Changing a nanobody's interface with a GNAT family acetyltransferase

The target is a GNAT family acetyltransferase from Armatimonadota.

Target sequence: MEGMKCARLLIRRWSDSDDVGALTELLHRAYRKHLEANLNFVAATQPPEHTSRRIARGACWIAEREQGIVGTAMLEGPGDDDPNDPPLYRDPSVCVLSQFAVEPRMQGTGIGKALLAKVESEAIRLGAATLALDTSEKATDLIRMYERWGFRFVAFHQWGGNVNYRSVVMSKSLVPPLQE

Starting nanobody, numbered sequentially along the chain: QVQLVESGGGLVQAGGSLRLSCAVSGRTLPGSALGWFRQAPGKEREFVATIIWGDGSTLYADSVKGRFTISRDTAKNMVFLQMNSLKIEDTALYYCAVDRFPREGTYSLPSAYNYWGQGTQVTVSS

The predicted pose of the binder on its target:
């Protein structure tokens, strides 16, 4: 889990002056391999307007280098009792990590770990008890990565619409374990 | 999606009292900020009061301290503004707003709030 030290890296909250087109292209590049594996993650093809709507609903963090945005992670709050959401997402103490991406050529350099640490810290500050996420059951490298970060399997979930994969829902407790 | 519906506005004489209510649809985090803002004709929207959903801590504009009280009922998913000792200059359209993911230090800034109600009119007469 110890990553190499990153070159000068800034992790900050998204602002309205940031380039949503650039962020959307980063998402497309980071998710292209899943599209090539016939997994239709929204992040692989979403238009910039979709990216803007996601940012507006939650909190978006970016990782930035001199050349621009090299990573992102979004923190979203509990759903509105939508029956299509996983039951876990309807719990008011749960925040959801979404649209996590790192520039492909810069993966494995500690950017992802830094983004996840920032998102976890922010969820704790906002009073969440649980950080959750979902991903494709077929994205086994992602699932193993999240397990190393301390997430555990909760349930399978099938999103509606045209999603062509079954998802796994995973979560991590943000509350210190009880001592016995 | 968060939706907000204000109620309780109306006409009231100076020195009187009025209680505004805001029904919040959707879920809020303990750290979320819920606020009241107001806008008089020809003026910018201004901060009135904010409450942090979970711990109930509050912040008030100087012009309303001691006269207005913000509160919330987490079981009913509601926010309230009790307005006492009303003055003519309190006349405005009052908005309820939510910032689900507040940045520290931004609680009084209208631009930090992403969800807004339609507003309820308060008119204070002499």
């Amino acid at each position: 889990m110890e990553g190499m030290k990153c070159a000068r890296l800034l992790i900050r909250r998204w602002s309205d002056s940031d380039d949503v087109g650039a962020l959307t292209e980063l998402l497309h590049r980071a998710y292209r391999k899943h599209l090539e594996a016939n997994l239709n993650f929204v992040a692989a093809t979403q238009p910039p307007e979709h990216t803007s709507r996601r940012i507006a609903r939650g909190a978006c963090w970016i990782a930035e280098r001199e050349q621009g945005i090299v990573g992102t992670a979004m923190l979203e709050g509990p759903g509105d009792d939508d029956p299509n959401d996983p039951p876990l997402y309807r719990d008011p103490s749960v925040c959801v990590l979404s649209q996590f991406a790192v520039e492909p050529r810069m993966q494995g350099t500690g950017i992802g770990k830094a983004l996840l640490a920032k998102v976890e810290s922010e969820a704790i500050r906002l009073g969440a008890a649980t950080l959750a996420l979902d991903t494709s059951e077929k994205a086994t490298d992602l699932i193993r990565m999240y397990e190393r970060w301390g997430f555990r399997f909760v349930a399978f979930h099938q999103w509606g619409g045209n999603v062509n994969y079954r998802s796994v829902v995973m979560s991590k407790s943000l509350v210190p374990p009880l001592q016995e | 999606q968060v939706q907000l519906v204000e109620s309780g506005g109306g006409l009231v004489q100076a020195g009187g009292s009025l209680r505004l209510s805001c029904a919040v649809s959707g879920r809020t985090l303990p750290g979320s900020a819920l606020g009241w803002f107001r806008q008089a004709p020809g003026k910018e929207r201004e901060f009135v009061a904010t409450i942090i959903w979970g711990d109930g801590s509050t912040l008030y504009a100087d012009s309303v301290k001691g006269r207005f009280t913000i509160s919330r009922d987490t079981a009913k998913n509601m926010v309230f503004l009790q307005m006492n000792s009303l003055k003519i200059e309190d006349t405005a359209l009052y908005y309820c707003a939510v910032d689900r993911f507040p940045r520290e230090g931004t609680y009084s800034l209208p631009s930090a709030y992403n969800y807004w109600g339609q507003g309820t009119q308060v008119t204070v007469s002499s």

All structures and outcomes here were computed, not measured, and real binding may differ.

Pro102Asp, in the nanobody's CDR3, was expected to weaken binding greatly compared with the parent sequence (the best design so far, here the starting one). Pro102 had rested against target Leu126 and made a backbone hydrogen bond to target Arg125, but the variant could not be placed reliably. Aspartate probably offered neither proline's loop rigidity nor a nonpolar partner for the leucine.

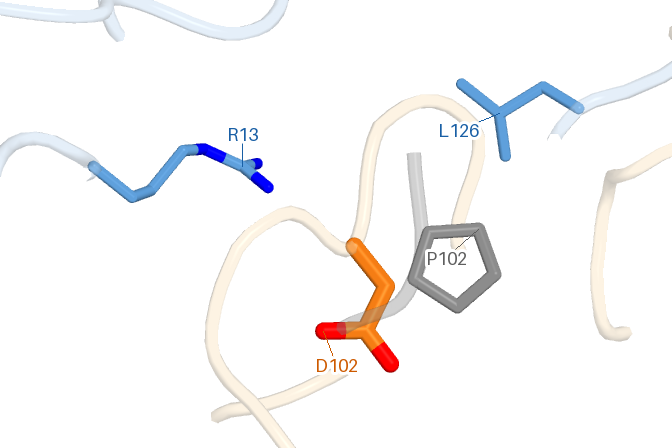
Pro102Asp overlaid on the parent's pose near target Arg13 and Leu126, with the old side chain gray, the new one orange and target residues blue. Only one of the repeated predictions is pictured each time, with dashes for its possible hydrogen bonds; the description keeps to bonds found in a majority of the models.

Asn114Gln, later in CDR3, was predicted to perform on par with the parent sequence. Both amides only grazed target Ala56, so the extra methylene apparently mattered little at this edge of the interface. The change was not kept.

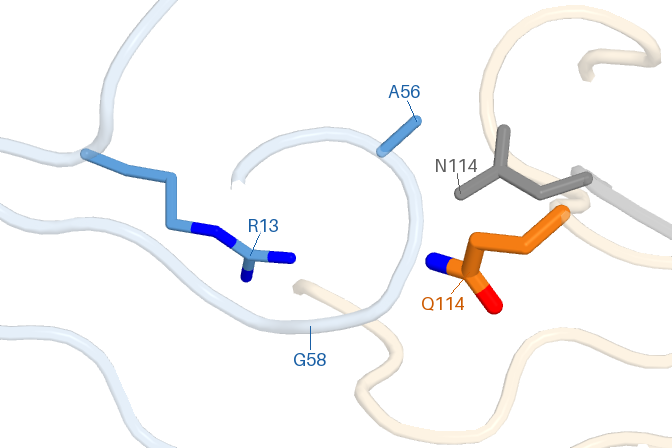
Asn114Gln with target Arg13, Ala56 and Gly58.

The model said Leu29Trp/Arg103Glu weakened the interface. In CDR1, Leu29 had nestled against target Pro78, Cys95 and Leu126. Tryptophan traded Pro78 for Ala128, and the neighboring binder Pro30 lost target Gly127. In CDR3, Glu103 turned a like-charge encounter with target Arg13 into a salt bridge, though Arg103's hydrogen bond to the target Trp14 backbone disappeared. The bulky indole may have displaced CDR1, but this pair alone could not assign blame.

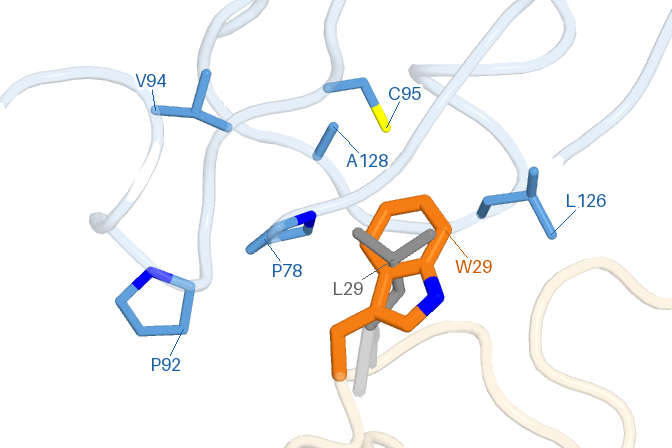
Leu29Trp with target Pro78, Cys95, Leu126 and Ala128.

Leu29Phe/Glu104Gly had a strongly unfavorable predicted effect on binding. No dependable complex emerged. The pair enlarged the side chain in the CDR1 hydrophobic contact and removed the CDR3 side chain lying against target Arg125, where glycine might also have loosened the loop.

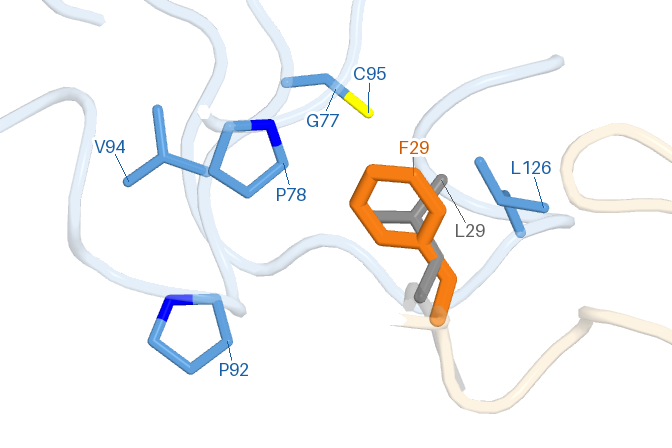
Leu29Phe with target Gly77, Pro78, Cys95 and Leu126.

Arg100Leu, in CDR3, was modelled as a sharply affinity-reducing change. Arg100 had hydrogen bonded to the backbone of target Pro78, and the variant had no trustworthy pose. Leucine's side chain cannot donate such a bond, which suggested that this target loop needed a long, polar partner.

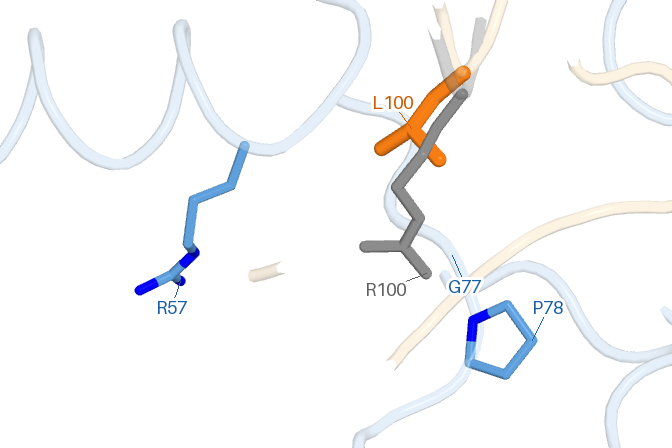
Arg100Leu overlaid on the parent's pose near target Arg57, Gly77 and Pro78.

With Arg27Gln, in CDR1, predicted affinity fell steeply. Arg27 had lain across target Pro78, Arg90 and Pro92, forming a salt bridge with Asp81 and a hydrogen bond to the Arg90 backbone. Glutamine gave no credible pose, perhaps because a small neutral amide covered these target loops poorly.

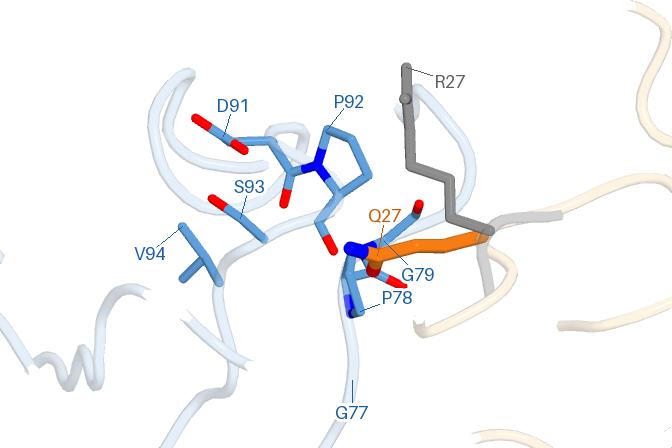
Arg27Gln overlaid on the parent's pose near target Pro78, Gly79 and Pro92.

Leu29Phe by itself was expected to weaken binding. The ring kept target Pro78 and Cys95 and reached Gly77, but lost Leu126. Like tryptophan, it seemed unable to span the patch as branched leucine did. Since a pose survived here, Glu104Gly probably contributed to the earlier pair's larger loss.

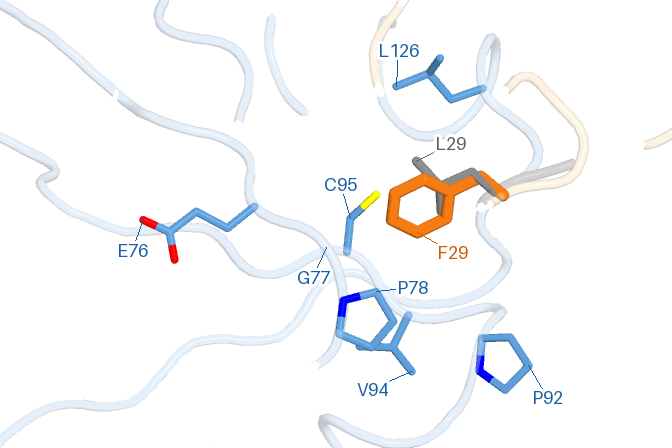
Leu29Phe with target Gly77, Pro78, Cys95 and Leu126.

The Pro102Tyr variant performed far worse than the parent sequence in the predictions. Proline's contacts with target Arg125 and Leu126 gave way to an uncertain placement. An aromatic residue had now fared as poorly as an acid, hinting that proline's compact shape and constrained backbone were what counted.

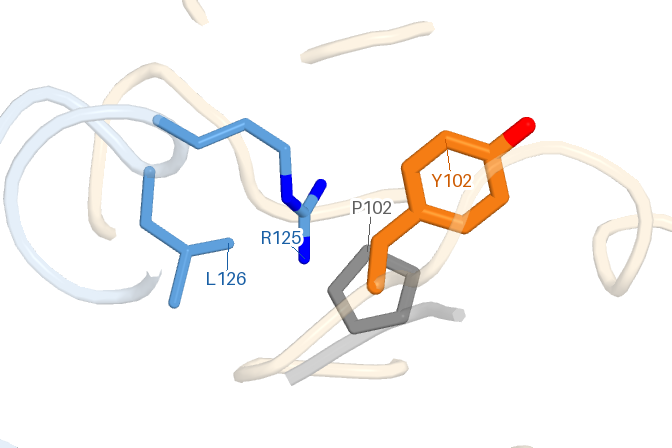
Pro102Tyr with target Arg125 and Leu126.

According to the model, Gly31Glu in CDR1 severely weakened the interface. Gly31 had shared a backbone-to-backbone hydrogen bond with target Leu126, at the end of a helix, and the variant found no convincing pose. Such a close approach likely left little room for a side chain.

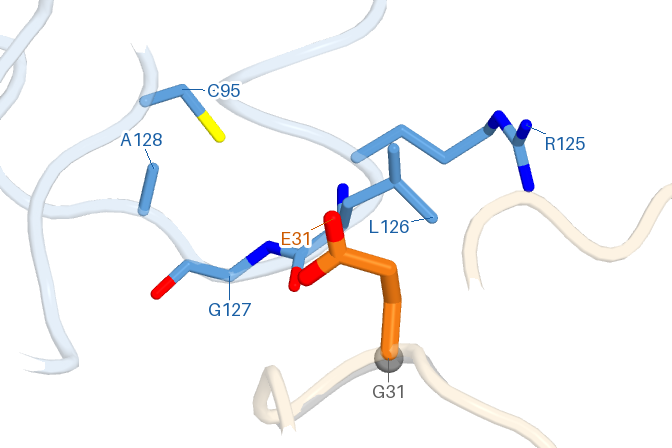
Gly31Glu overlaid on the parent's pose near target Arg125, Leu126 and Gly127.

The computed effect of Pro102Ile/Glu104Asp was very unfavorable. Both original residues had gripped the target helix at Arg125, and no reliable complex remained. Isoleucine stayed nonpolar but lacked the ring, while aspartate kept the charge with less reach. Either could have been responsible.

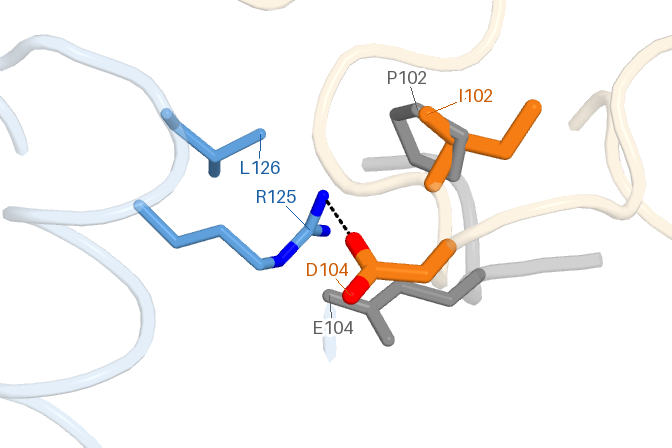
Pro102Ile/Glu104Asp with target Arg125 and Leu126.

Pro102Gln/Arg103Trp was predicted to be strongly affinity-reducing. The model could not settle on a pose. Tryptophan removed the positive charge beside target Arg13, but added bulk just as the proline against target Leu126 was lost, so its own effect stayed unclear.

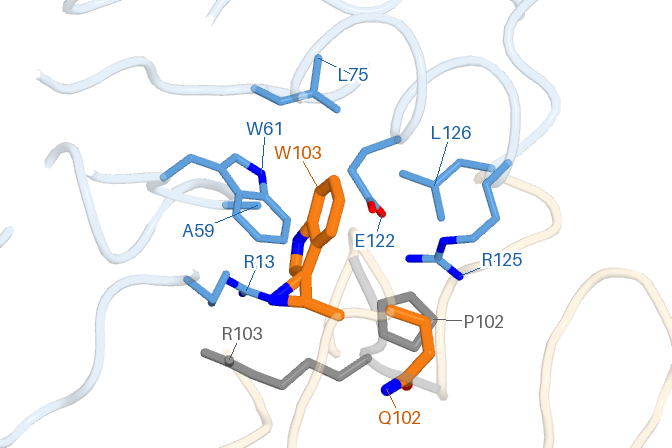
Pro102Gln/Arg103Trp with target Arg13, Glu122, Arg125 and Leu126.

For Phe101His/Arg103Val, modelled affinity dropped far below that of the parent sequence. Phe101, in CDR3, had sat among target Gly58, Ala59, Leu75, Glu76, Gly77 and Leu126, with its backbone hydrogen bonded to target Arg13. The variant's placement was unreliable. A smaller, more polar ring plausibly filled that hollow badly, although valine also gave up Arg103's contacts.

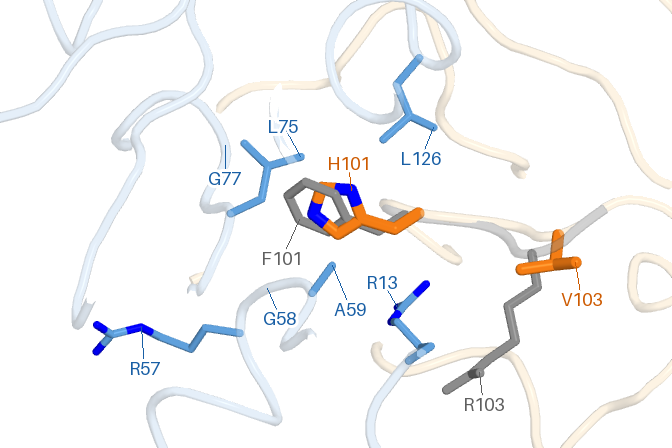
Phe101His/Arg103Val overlaid on the parent's pose near target Arg13, Ala59, Leu75 and Leu126.

Pro102Phe/Arg103Asp was expected to weaken binding. Phe102 preserved the backbone bond to target Arg125 but no longer touched Leu126, and the short Asp103 only brushed target Arg13 and Arg125. Binder Ser111 gained a hydrogen bond to target Asp16, while binder Arg27 and Phe101 lost target Pro78 and Gly77, respectively. Removing the charge repulsion may have softened the cost of replacing proline.

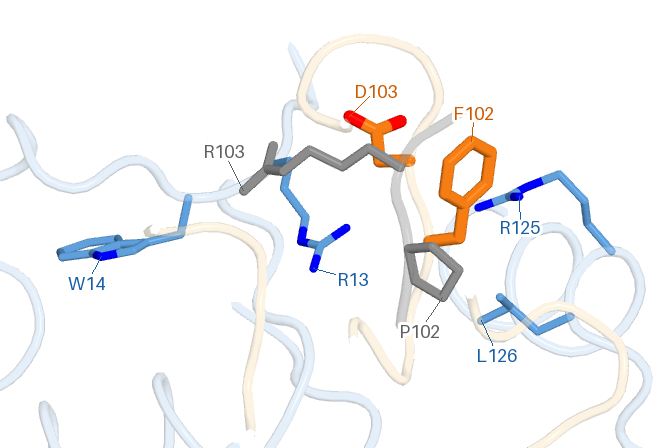
Pro102Phe/Arg103Asp with target Arg13, Trp14, Arg125 and Leu126.

Arg103Glu alone was predicted to outperform the parent sequence. Glutamate still lay against target Arg13, although without a salt bridge this time, and the bond to the target Trp14 backbone was gone. Binder Arg100 gained a hydrogen bond to the backbone of target Gly77, which binder Phe101 stopped touching. Relief of like-charge repulsion was the likeliest benefit, and the result pointed to Leu29Trp as the liability in that earlier pair. This variant became the parent sequence.

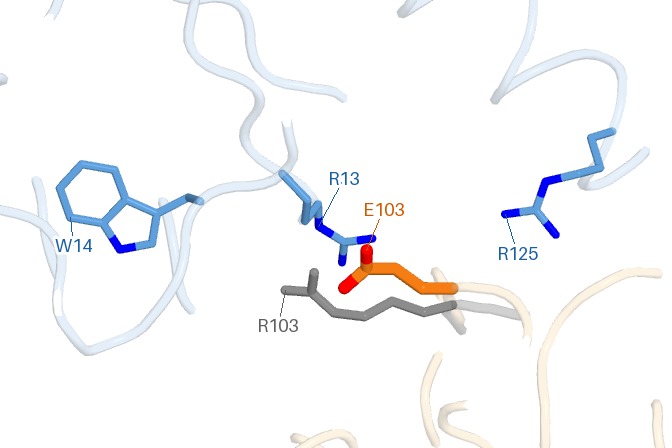
Arg103Glu with target Arg13, Trp14 and Arg125.

The model indicated that Arg27Thr/Leu29Gln greatly weakened the interface. Thr27 still met target Pro78 and Pro92 but lost the Asp81 salt bridge and the Arg90 backbone bond. Polar Gln29 merely skimmed the patch leucine had filled. Binder Phe101 regained target Gly77, but binder Arg100 and Asn114 lost bonds to the backbones of target Gly77 and Ala56. Both CDR1 anchors appeared to have loosened.

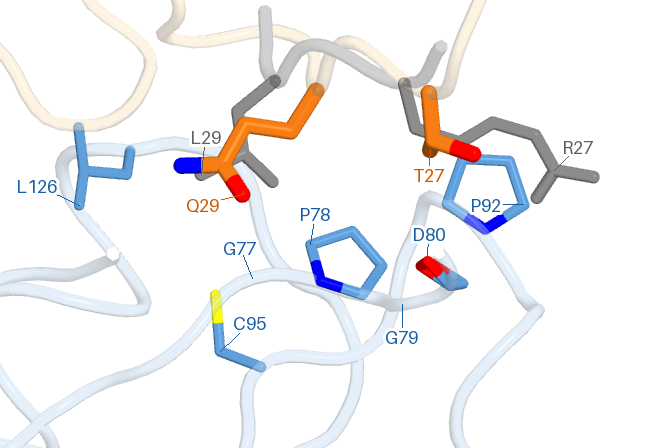
Arg27Thr/Leu29Gln with target Pro78, Asp80, Pro92, Cys95 and Leu126.

Thr28Ile/Phe101Trp had a favorable predicted effect on binding. Trp101 kept target Arg13, Gly58, Ala59 and Leu126, exchanged Leu75 and Glu76 for Arg57, and hydrogen bonded to the Gly77 backbone. Binder Arg100 lost its own bond to Gly77, and binder Asn114 its bond to target Ala56. An indole offers both a broad face and an NH donor, which probably suited this hollow lined with backbone. Position 28 in CDR1 made no lasting target contact before or after, but the changes were never separated. Both were carried into the new parent sequence.

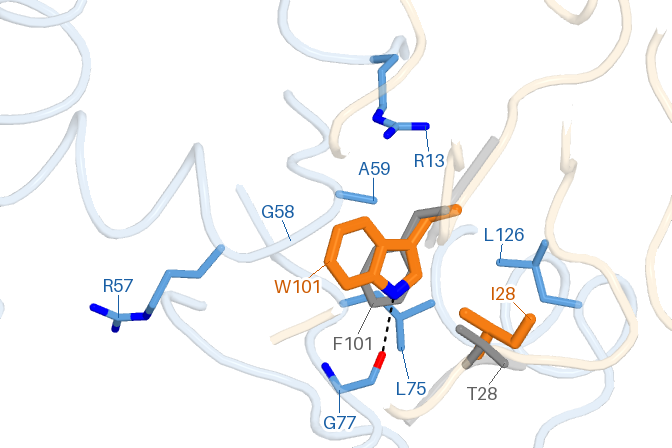
Thr28Ile/Phe101Trp with target Arg57, Gly58, Ala59, Gly77 and Leu126.

Arg27Lys/Gly31Tyr was computed to reduce affinity drastically. No dependable pose was found. In this parent, Arg27 bonded to the backbones of target Gly79 and Arg90, which lysine's single amino group might not bridge. Tyrosine also put a large ring where glycine had closely approached target Leu126.

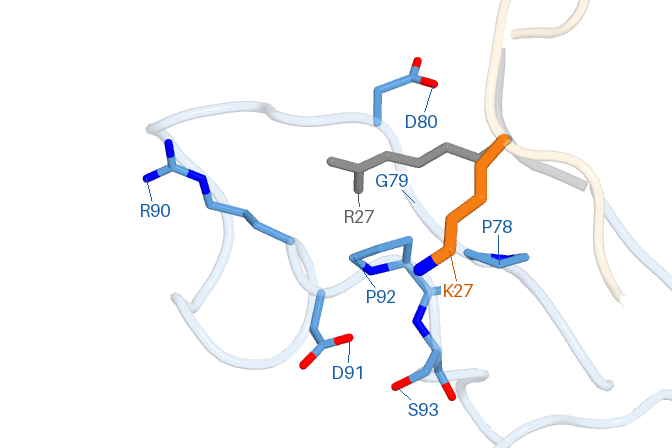
Arg27Lys overlaid on the parent's pose near target Pro78, Gly79, Arg90 and Pro92.

With Arg27His, predicted affinity stayed about level. Histidine kept target Pro78 and Pro92 but lost both backbone bonds, while binder Trp101 picked up target Glu76. A flat ring against the prolines may have been enough in this background, though the contacts did not fully explain the tolerance. The parent sequence was retained.

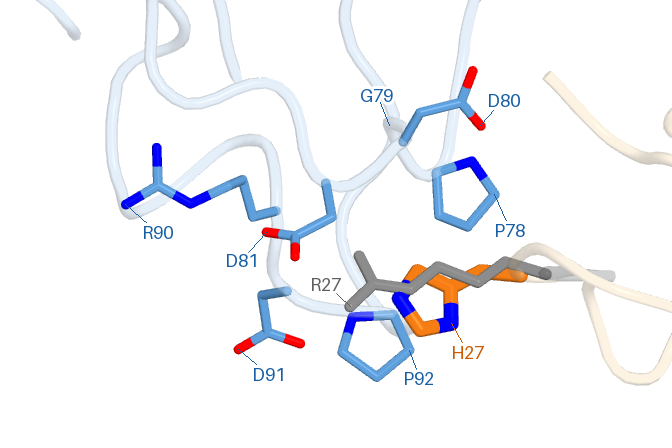
Arg27His with target Pro78, Gly79, Arg90 and Pro92.

The best design overall was Thr28Ile/Phe101Trp/Arg103Glu, predicted to bind far better than the start, with a confidently modelled interface.

Final sequence: QVQLVESGGGLVQAGGSLRLSCAVSGRILPGSALGWFRQAPGKEREFVATIIWGDGSTLYADSVKGRFTISRDTAKNMVFLQMNSLKIEDTALYYCAVDRWPEEGTYSLPSAYNYWGQGTQVTVSS

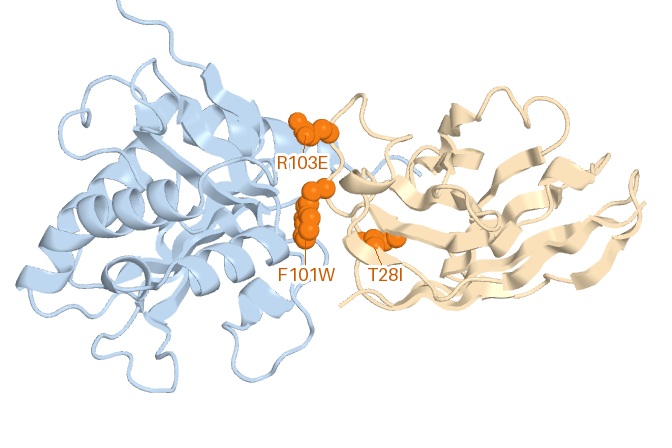
The final complex, with the target pale blue, the binder pale orange and the changed side chains as orange spheres.

The predictions favored a binder that surrounds target Leu126 with CDR1 and CDR3. In CDR3, they preferred a large aromatic at 101, with tryptophan (tried alongside Ile28) doing best, and proline at 102. They also favored glutamate over arginine at 103 facing target Arg13, arginine at 100 for the target Pro78 backbone and, less certainly, glutamate at 104 against target Arg125.

In CDR1, they favored leucine at 29, glycine at 31, and arginine at 27 over target Pro78 and Pro92, with histidine comparable in the final background. They argued against aromatics at 29, added bulk at 31, glutamine at 27, leucine at 100, replacing Pro102, and putting positive charge next to target Arg13.